Sequential residue replacements in a minibinder against a bacterial PIN domain-containing protein

The target was a PIN domain-containing protein from Bacteria, of which the sequence shown may be a single domain: MKILLDTHMLLWALTDDPKLPQKAREIIEQDENDIYYSMISLWEIELKHLLHPLQMMVNAEVVRRYCEEAGLRQLPIHEKHIFTLHTLVRPDHVKPHKDPFDRLLICQAKCENMLFLTHDGLLVDYNEPCVCVV

The starting minibinder, the first parent, had this sequence: MRRRRREEIFRLLRDLLEIIKKVRKENGYTKEQAERLIRLFDEVAALEPDLGAFLEQFDEEIDEGPDAAEDYLFDKLEEKRRERRR

Co-folded model of the target and the binder:
Amino acid sequence: MKILLDTHMLLWALTDDPKLPQKAREIIEQDENDIYYSMISLWEIELKHLLHPLQMMVNAEVVRRYCEEAGLRQLPIHEKHIFTLHTLVRPDHVKPHKDPFDRLLICQAKCENMLFLTHDGLLVDYNEPCVCVV
Amino acid sequence: MRRRRREEIFRLLRDLLEIIKKVRKENGYTKEQAERLIRLFDEVAALEPDLGAFLEQFDEEIDEGPDAAEDYLFDKLEEKRRERRR
């Protein structure tokens, strides 16, 4: 099965962070699963590092090198991912839910027939079958 | 590459972040010093193919203090720039 990690899940997996949910760890450990990280996550990491280096202390290039060492597959950005944004059902008033990176990640998973692993329960409000909150 | 992802994926970035977190957490580093060191680290890491050896020495320089860590990064960056010109 093709699995796309959100940015937090990616970083938690690469650092063995206790915040990584046990179910996510089990899914990532399954040999049958192909685990992906997105260029959108690299963009989010780079931007956060540039703006707040004491909060995001590694840049995207370093993270990419560790992703490659871990055997994770990179998911590039295609214009169809961007065009799919207009298909997402808008949640009501959820402020943190409007993260442009998360919206694009959902669109990538939707377009590429991937399971999108996230810890953000607010993403269920998109009602997209690809969103798997763990 | 793939052979490693199932056995070691869960700790690969941890050692790097622990080394860099010392700059933030503990050794009398000001916010400006910590941010400057992180920026210099980025420049060296972009040119360093072997992060492991670099990180071991950088970790020792962080323990010596911000001036030692900064001097090491400047010297390492100049060394890497010379290697690229060859």
């Amino acid at each position: 099965m093709k699995i796309l990690l959100d940015t937090h899940m990616l970083l938690w997996a690469l650092t063995d962070d206790p915040k990584l949910p046990q179910k996510a760890r089990e899914i990532i450990e399954q040999d049958e699963n192909d685990i992906y990280y997105s260029m959108i996550s690299l963009w989010e990491i780079e931007l956060k590092h540039l703006l707040h280096p004491l909060q995001m202390m590694v840049n995207a290039e370093v993270v990419r090198r560790y992703c490659e060492e871990a055997g994770l597959r990179q998911l590039p950005i295609h214009e169809k991912h961007i065009f799919t944004l207009h298909t997402l059902v808008r949640p009501d008033h959820v402020k943190p839910h409007k993260d442009p990176f998360d919206r694009l990640l959902i669109c990538q998973a939707k377009c590429e027939n991937m399971l999108f692993l996230t810890h953000d329960g607010l993403l269920v409000d998109y009602n997209e079958p690809c969103v798997c909150v763990v | 590459m793939r052979r490693r992802r199932r056995e070691e994926i869960f700790r690969l970035l941890r050692d790097l972040l622990e080394i860099i977190k010392k700059v933030r957490k503990e050794n009398g580093y000001t916010k400006e010093q910590a941010e400057r060191l992180i920026r210099l680290f980025d420049e060296v890491a972009a040119l360093e193919p072997d992060l492991g050896a670099f990180l071991e020495q950088f970790d020792e320089e962080i323990d010596e203090g911000p001036d030692a860590a900064e001097d090491y990064l400047f010297d390492k960056l100049e060394e890497k720039r010379r290697e690229r010109r060859r």

Every structure, contact and effect on binding described here was computed by a structure prediction model and is best read as a reasonable guess, since nothing was measured.

L17R, when placed in the parent, was predicted to shift binding to the target unfavorably. Binder residue L17, on helix 1, had rested against V58 of the target. The arginine reached instead to target residues T15 and D17, and its side chain hydrogen-bonded to the backbone of D16. Elsewhere, binder residue K21 lost its contact with M57, and R39 lost its hydrogen bond to the backbone of L50. The new polar contacts probably did not repay the loss of a greasy contact with V58. The parent stayed as it was.

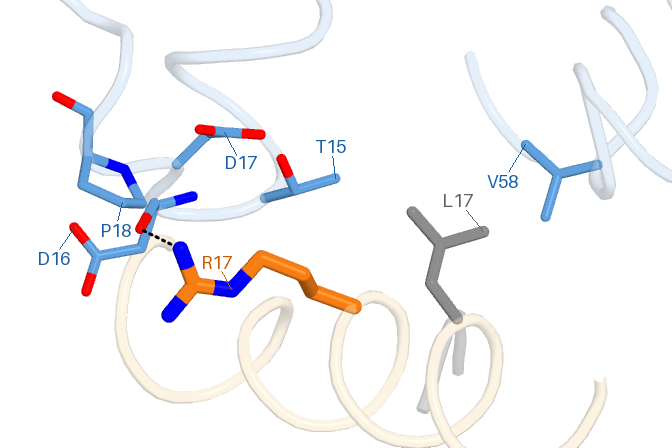
Close-up of L17R, with the old side chain in gray, the new one in orange and target residues T15, D16, D17, P18 and V58 in blue. In every panel, a dashed line is a polar contact in that particular model; the text goes by what most predictions agree on, which may be fewer bonds.

According to the prediction, the R39E variant bound the target far worse than the parent. R39 sits on helix 2 of the binder, where its side chain hydrogen-bonded to the backbone of target residue L50 and lay along P53. The glutamate could not be placed with any confidence, so no contacts can be credited to it. The replacement reversed the charge at this position, and the acidic side chain was probably unable to stand in for the arginine at L50. R39 was retained.

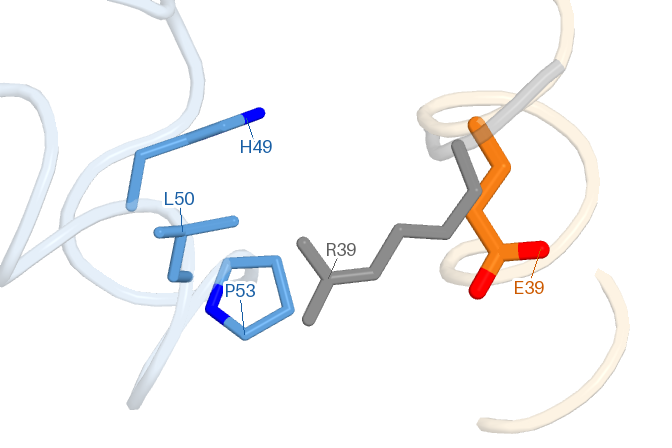
Close-up of R39E, showing the old side chain (gray), the new one (orange) and target residues H49, L50 and P53 (blue).

The K21A replacement was annotated as probably giving a better binder than the parent. K21, on helix 1, had laid its long side chain against M57 of the target, whereas the alanine only grazed that residue. A close approach of like charges, between R2 of the binder and R73 of the target, also disappeared. The contacts at position 21 shrank, so they do not readily explain the gain; a small, uncharged residue may simply suit the neighborhood of a methionine better than a lysine does. K21A was carried forward, and this design became the parent.

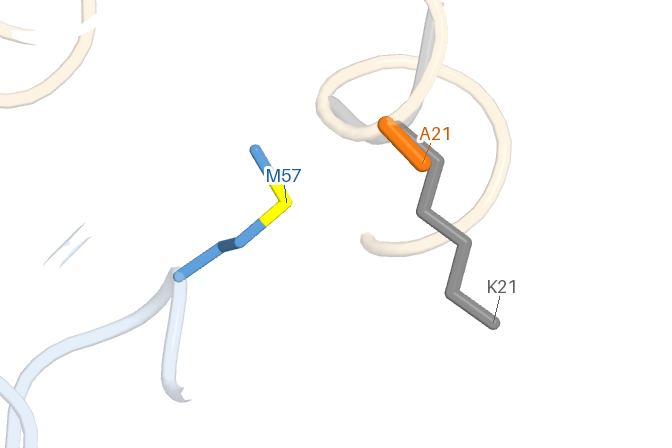
Close-up of K21A, with the old side chain in gray, the new one in orange and target residue M57 in blue.

For the F10Q and L51I double variant, predicted binding to the target probably improved. F10, on helix 1, had packed against A13 and L14 of the target. The glutamine's side chain hydrogen-bonded to the backbone of A13 and touched L14, T15 and D16. On helix 3, L51 had met V62, R65 and Y66, while the isoleucine kept only V62. Binder residue R14 also exchanged its packing against T15 for a hydrogen bond to that residue's backbone. The polar glutamine may have suited this partly polar stretch of the target, but the design does not separate the two replacements. Both were carried into the new parent.

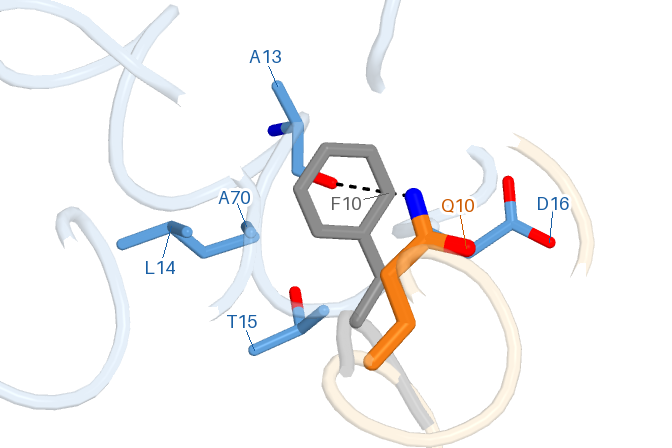
Close-up of F10Q, with the old side chain in gray, the new one in orange and target residues A13, L14, T15, D16 and A70 in blue.

D42S, when placed in the parent, was predicted to shift binding to the target favorably. D42, on helix 2, had hydrogen-bonded to H49 of the target and also touched N59. The serine gave up H49; its side chain hydrogen-bonded to the backbone of M57 and N59 and still lay against N59. Nearby, I38 of the binder gained contacts with L54 and M57, although R39 lost its hydrogen bonds to H49 and L16 lost V58. A short, neutral hydroxyl group probably fitted this loop better than a charged carboxylate. The serine was kept, and this design became the parent.

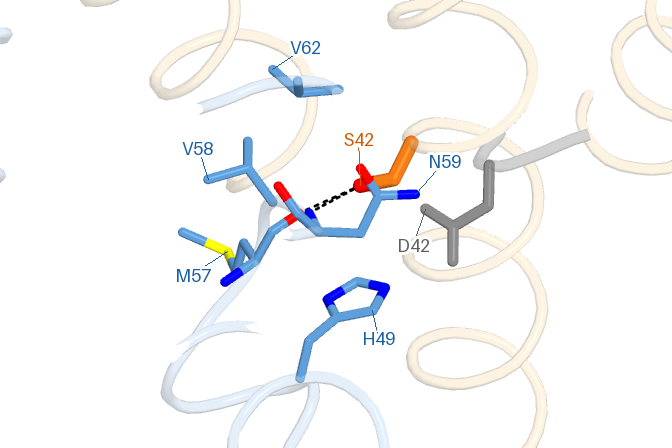
Close-up of D42S, showing the old side chain (gray), the new one (orange) and target residues H49, M57, V58, N59 and V62 (blue).

According to the prediction, the M1L variant bound the target about as well as the parent. M1 lies in the loop at the start of the binder and had no lasting contact with the target. The leucine came only slightly closer, brushing I28 and D31. Exchanging one hydrophobic residue for another at the edge of the interface probably left little to gain or lose. M1 was retained.

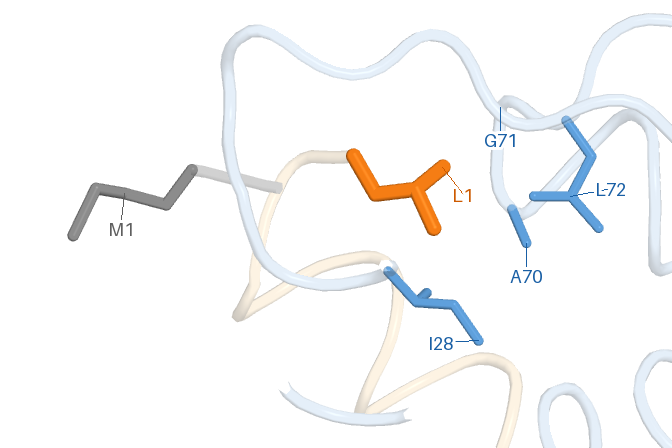
Close-up of M1L, with the old binder laid onto the new pose, the old side chain in gray, the new one in orange and target residues I28, A70, G71 and L72 in blue.

The K31R replacement was annotated as probably a neutral change. K31, on helix 2, lay against L54 of the target, and the arginine did the same. Both side chains are long and positively charged, which probably accounts for the similar result. The parent kept its lysine.

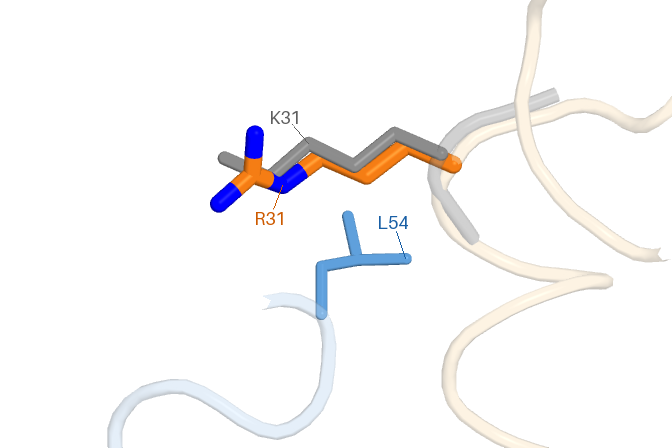
Close-up of K31R, with the old side chain in gray, the new one in orange and target residue L54 in blue.

For the E35A variant, predicted binding to the target probably persisted about unchanged. E35, on helix 2, had rested against P53 and L54 of the target, two residues with no charge to offer it. The alanine was too short to do more than skim them. The contacts made by the longer side chain therefore seem to have carried little weight. E35 was retained.

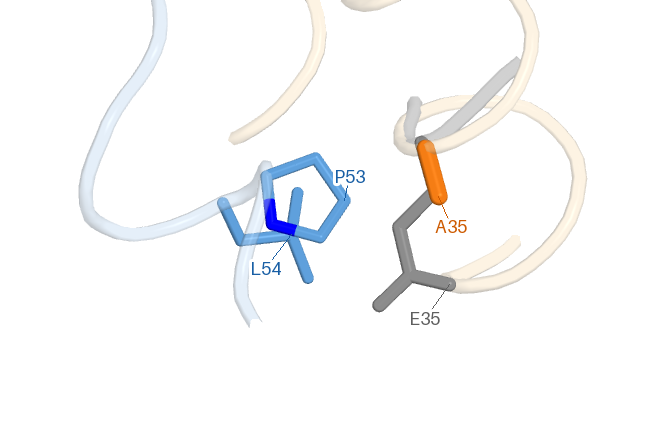
Close-up of E35A, showing the old side chain (gray), the new one (orange) and target residues P53 and L54 (blue).

Q10F, when placed in the parent, was predicted to shift binding to the target unfavorably. This replacement returned position 10 to its original phenylalanine and left I51 in place, so it tested the glutamine on its own. The phenylalanine packed against A13, L14 and A70 of the target, but the hydrogen bond to the backbone of A13 and the contacts with T15 and D16 were gone. In this background, the glutamine's polar contacts were probably worth more than the larger hydrophobic surface. Q10 stayed in the parent.

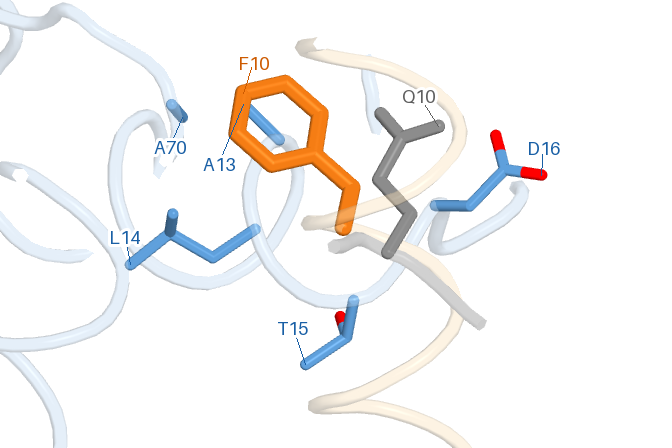
Close-up of Q10F, with the old side chain in gray, the new one in orange and target residues A13, L14, T15, D16 and A70 in blue.

According to the prediction, the R14M and A46S double variant bound the target far worse than the parent. R14, on helix 1, had both touched T15 of the target and hydrogen-bonded through its side chain to the backbone there. The methionine kept the touch but lost the bond, as its side chain is nonpolar. On helix 2, A46 had lain against E61 and V62, and the serine kept both contacts. Q10 of the binder also lost T15. The lost hydrogen bond is a plausible contributor, but the two replacements were not tested apart. Neither was adopted.

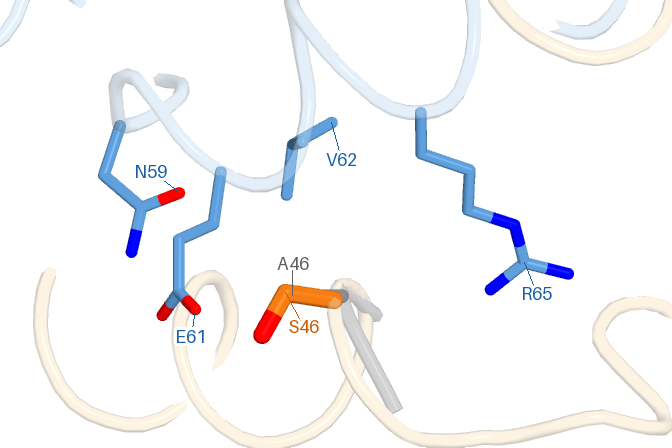
Close-up of A46S, with the old side chain in gray, the new one in orange and target residues N59, E61, V62 and R65 in blue.

The R14Q and L16F double replacement was annotated as probably giving a worse binder than the parent. Both positions are on helix 1. Q14 retained the side-chain hydrogen bond to the backbone of target residue T15 but no longer packed against that residue. L16 had rested on Y66 of the target, whereas the phenylalanine turned to V58 and V62. Losing contact with Y66 may have mattered, though the design cannot show which replacement did the harm. R14 and L16 were retained.

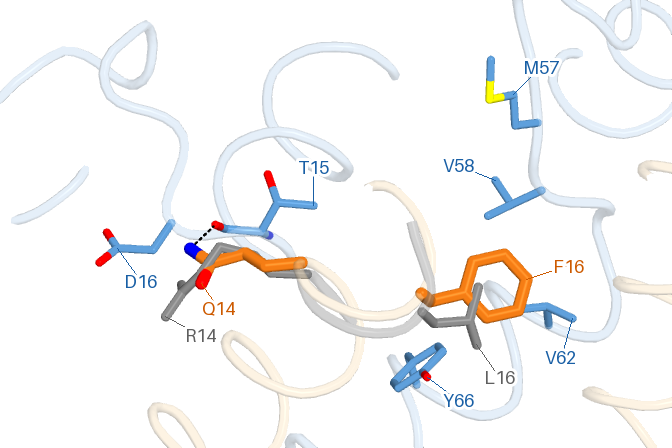
Close-up of L16F and R14Q, showing the old side chains (gray), the new ones (orange) and target residues T15, D16, M57, V58, V62 and Y66 (blue).

For the A45M variant, predicted binding to the target probably deteriorated, and by a large margin. A45, on helix 2, contributed a hydrogen bond from its own backbone to R65 of the target. The methionine kept that bond and added contacts with V62 and Y66. Even so, R14 of the binder lost both its contacts with T15, and L16 lost Y66. The larger side chain probably took up room that the neighboring helix had needed. The parent kept its alanine.

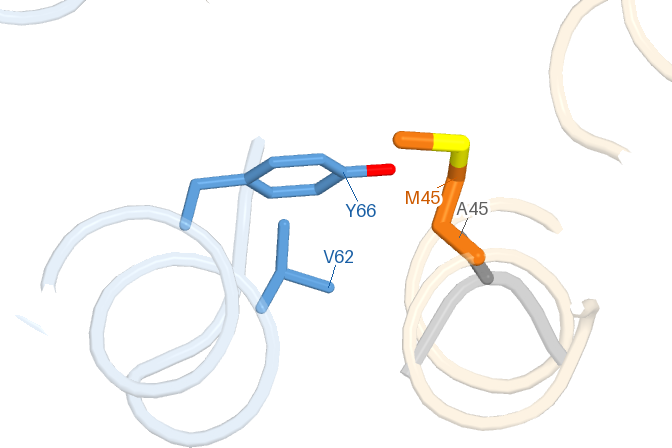
Close-up of A45M, with the old side chain in gray, the new one in orange and target residues V62 and Y66 in blue.

S42E, when placed in the parent, was predicted to shift binding to the target strongly and unfavorably. The serine's side chain had hydrogen-bonded to the backbone of M57 and N59 and had lain against N59. The glutamate could not be placed reliably, so its contacts are unknown. It is longer than serine and negatively charged, and probably could not take over the serine's compact arrangement. S42 was retained.

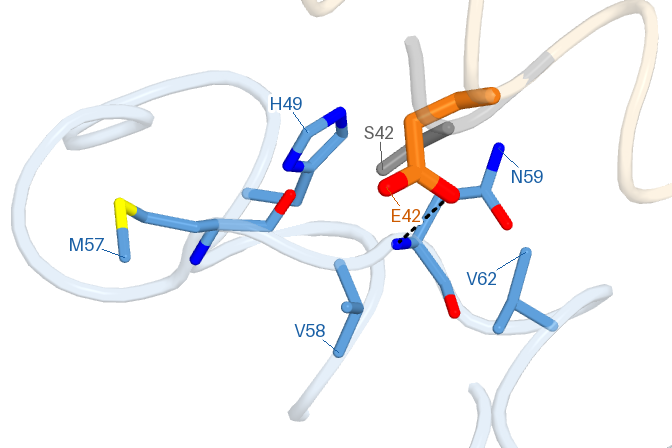
Close-up of S42E, with the old side chain in gray, the new one in orange and target residues H49, M57, V58, N59 and V62 in blue.

According to the prediction, the R2N and I51L double variant bound the target worse than the parent. R2, near the start of helix 1, had only brushed D31 of the target, and the asparagine made no lasting contact. I51, on helix 3, had rested on R65; the leucine touched R65 and Y66. Q10 of the binder lost its contact with T15. Position 51 thus gained contact while binding was predicted to weaken, and the contacts do not settle which replacement was responsible. Both were left out.

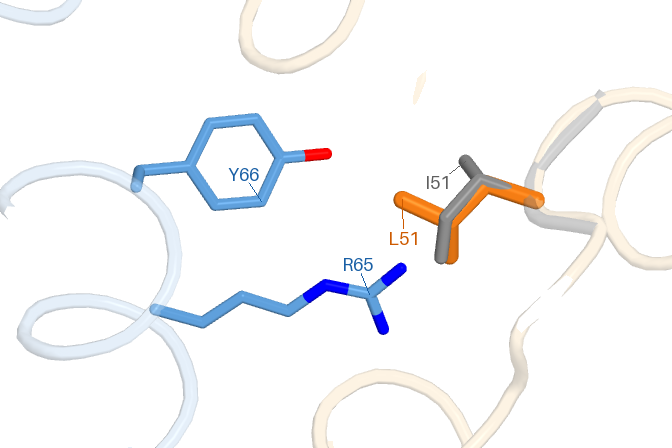
Close-up of I51L, showing the old side chain (gray), the new one (orange) and target residues R65 and Y66 (blue).

The L17T replacement was annotated as probably a neutral change. In this parent, L17 made only light contact with T15, M57 and V58 of the target, and the threonine grazed M57 alone. The predicted pose also moved: M1 of the binder gained A13, L14 and I28, while I9 lost E69 and A70, and Q10 lost its hydrogen bond to the backbone of A13. These gains and losses may have offset one another. L17 was retained.

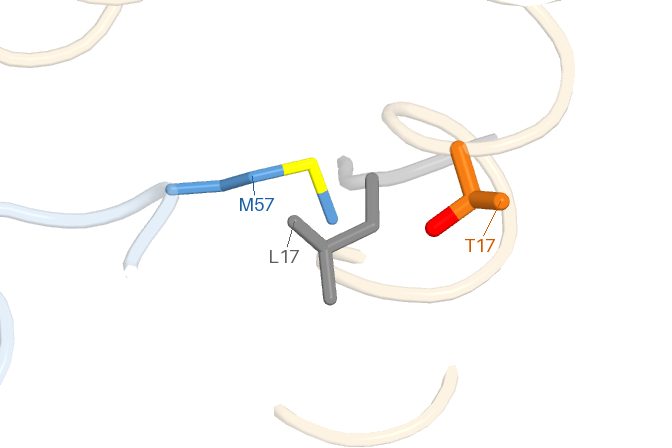
Close-up of L17T, with the old binder laid onto the new pose, the old side chain in gray, the new one in orange and target residue M57 in blue.

For the L13V variant, predicted binding to the target probably deteriorated, again by a large margin. L13, on helix 1, had packed against L14, T15 and Y66 of the target. The valine only skimmed T15. R14 of the binder lost its contacts with T15, and A21 lost M57. Valine is hydrophobic too, but shorter, and probably could not fill the space the leucine had occupied. The parent kept L13.

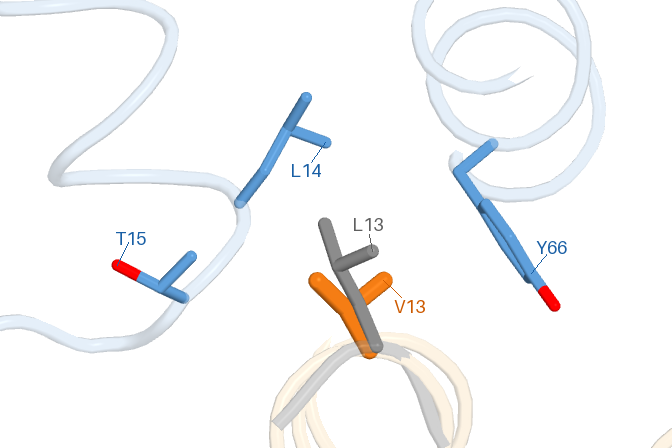
Close-up of L13V, with the old side chain in gray, the new one in orange and target residues L14, T15 and Y66 in blue.

L13H, when placed in the parent, was predicted to shift binding to the target strongly and unfavorably. The histidine kept T15 but lost L14 and Y66. Q10 and R14 of the binder lost their side-chain hydrogen bonds to the backbone of A13 and T15, although R5 gained a contact with E69. A polar ring was probably a poor substitute for leucine beside L14 and Y66. L13 was retained.

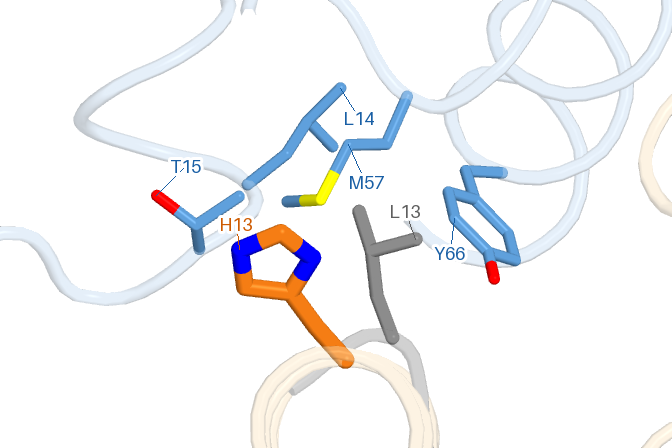
Close-up of L13H, showing the old side chain (gray), the new one (orange) and target residues L14, T15, M57 and Y66 (blue).

The best design therefore combined K21A, F10Q, L51I and D42S, and was predicted to bind far better than the starting minibinder: MRRRRREEIQRLLRDLLEIIAKVRKENGYTKEQAERLIRLFSEVAALEPDIGAFLEQFDEEIDEGPDAAEDYLFDKLEEKRRERRR

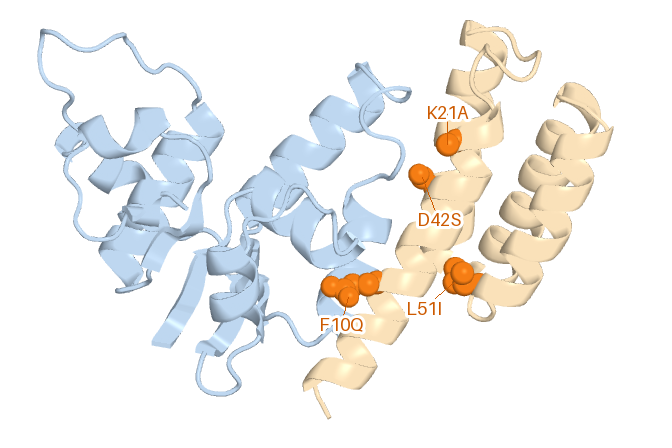
The whole final complex, with the target in pale blue, the binder in pale orange and the side chains that differ from the start as orange spheres.

Taken together, the predictions favor a binder that sets a leucine at position 13 against L14, T15 and Y66 of the target; both the shorter valine and the polar histidine were strongly disfavored there. Beside it, they favor a glutamine at position 10, able to hydrogen-bond to the backbone of A13, over a phenylalanine. An arginine at position 14, which both touches T15 and bonds to its backbone, appears worth keeping, as does a leucine at position 16 against Y66, but each was replaced only alongside another residue. On helix 2, the predictions favor arginine at position 39, near L50 and P53, and a small neutral serine at position 42, near M57 and N59, where both acidic residues fared worse. Position 45 should stay small, because methionine was strongly disfavored despite its added contacts. Near M57, alanine was preferred to lysine at position 21, while position 17 accepted threonine in place of leucine but, in the starting design, not arginine. Isoleucine at position 51 is favored only tentatively, since it was never tested alone. Positions 1, 31 and 35 tolerated the single replacements tried and offer some freedom. The predictions advise most clearly against acidic side chains at positions 39 and 42, and against judging a replacement by how many contacts it adds.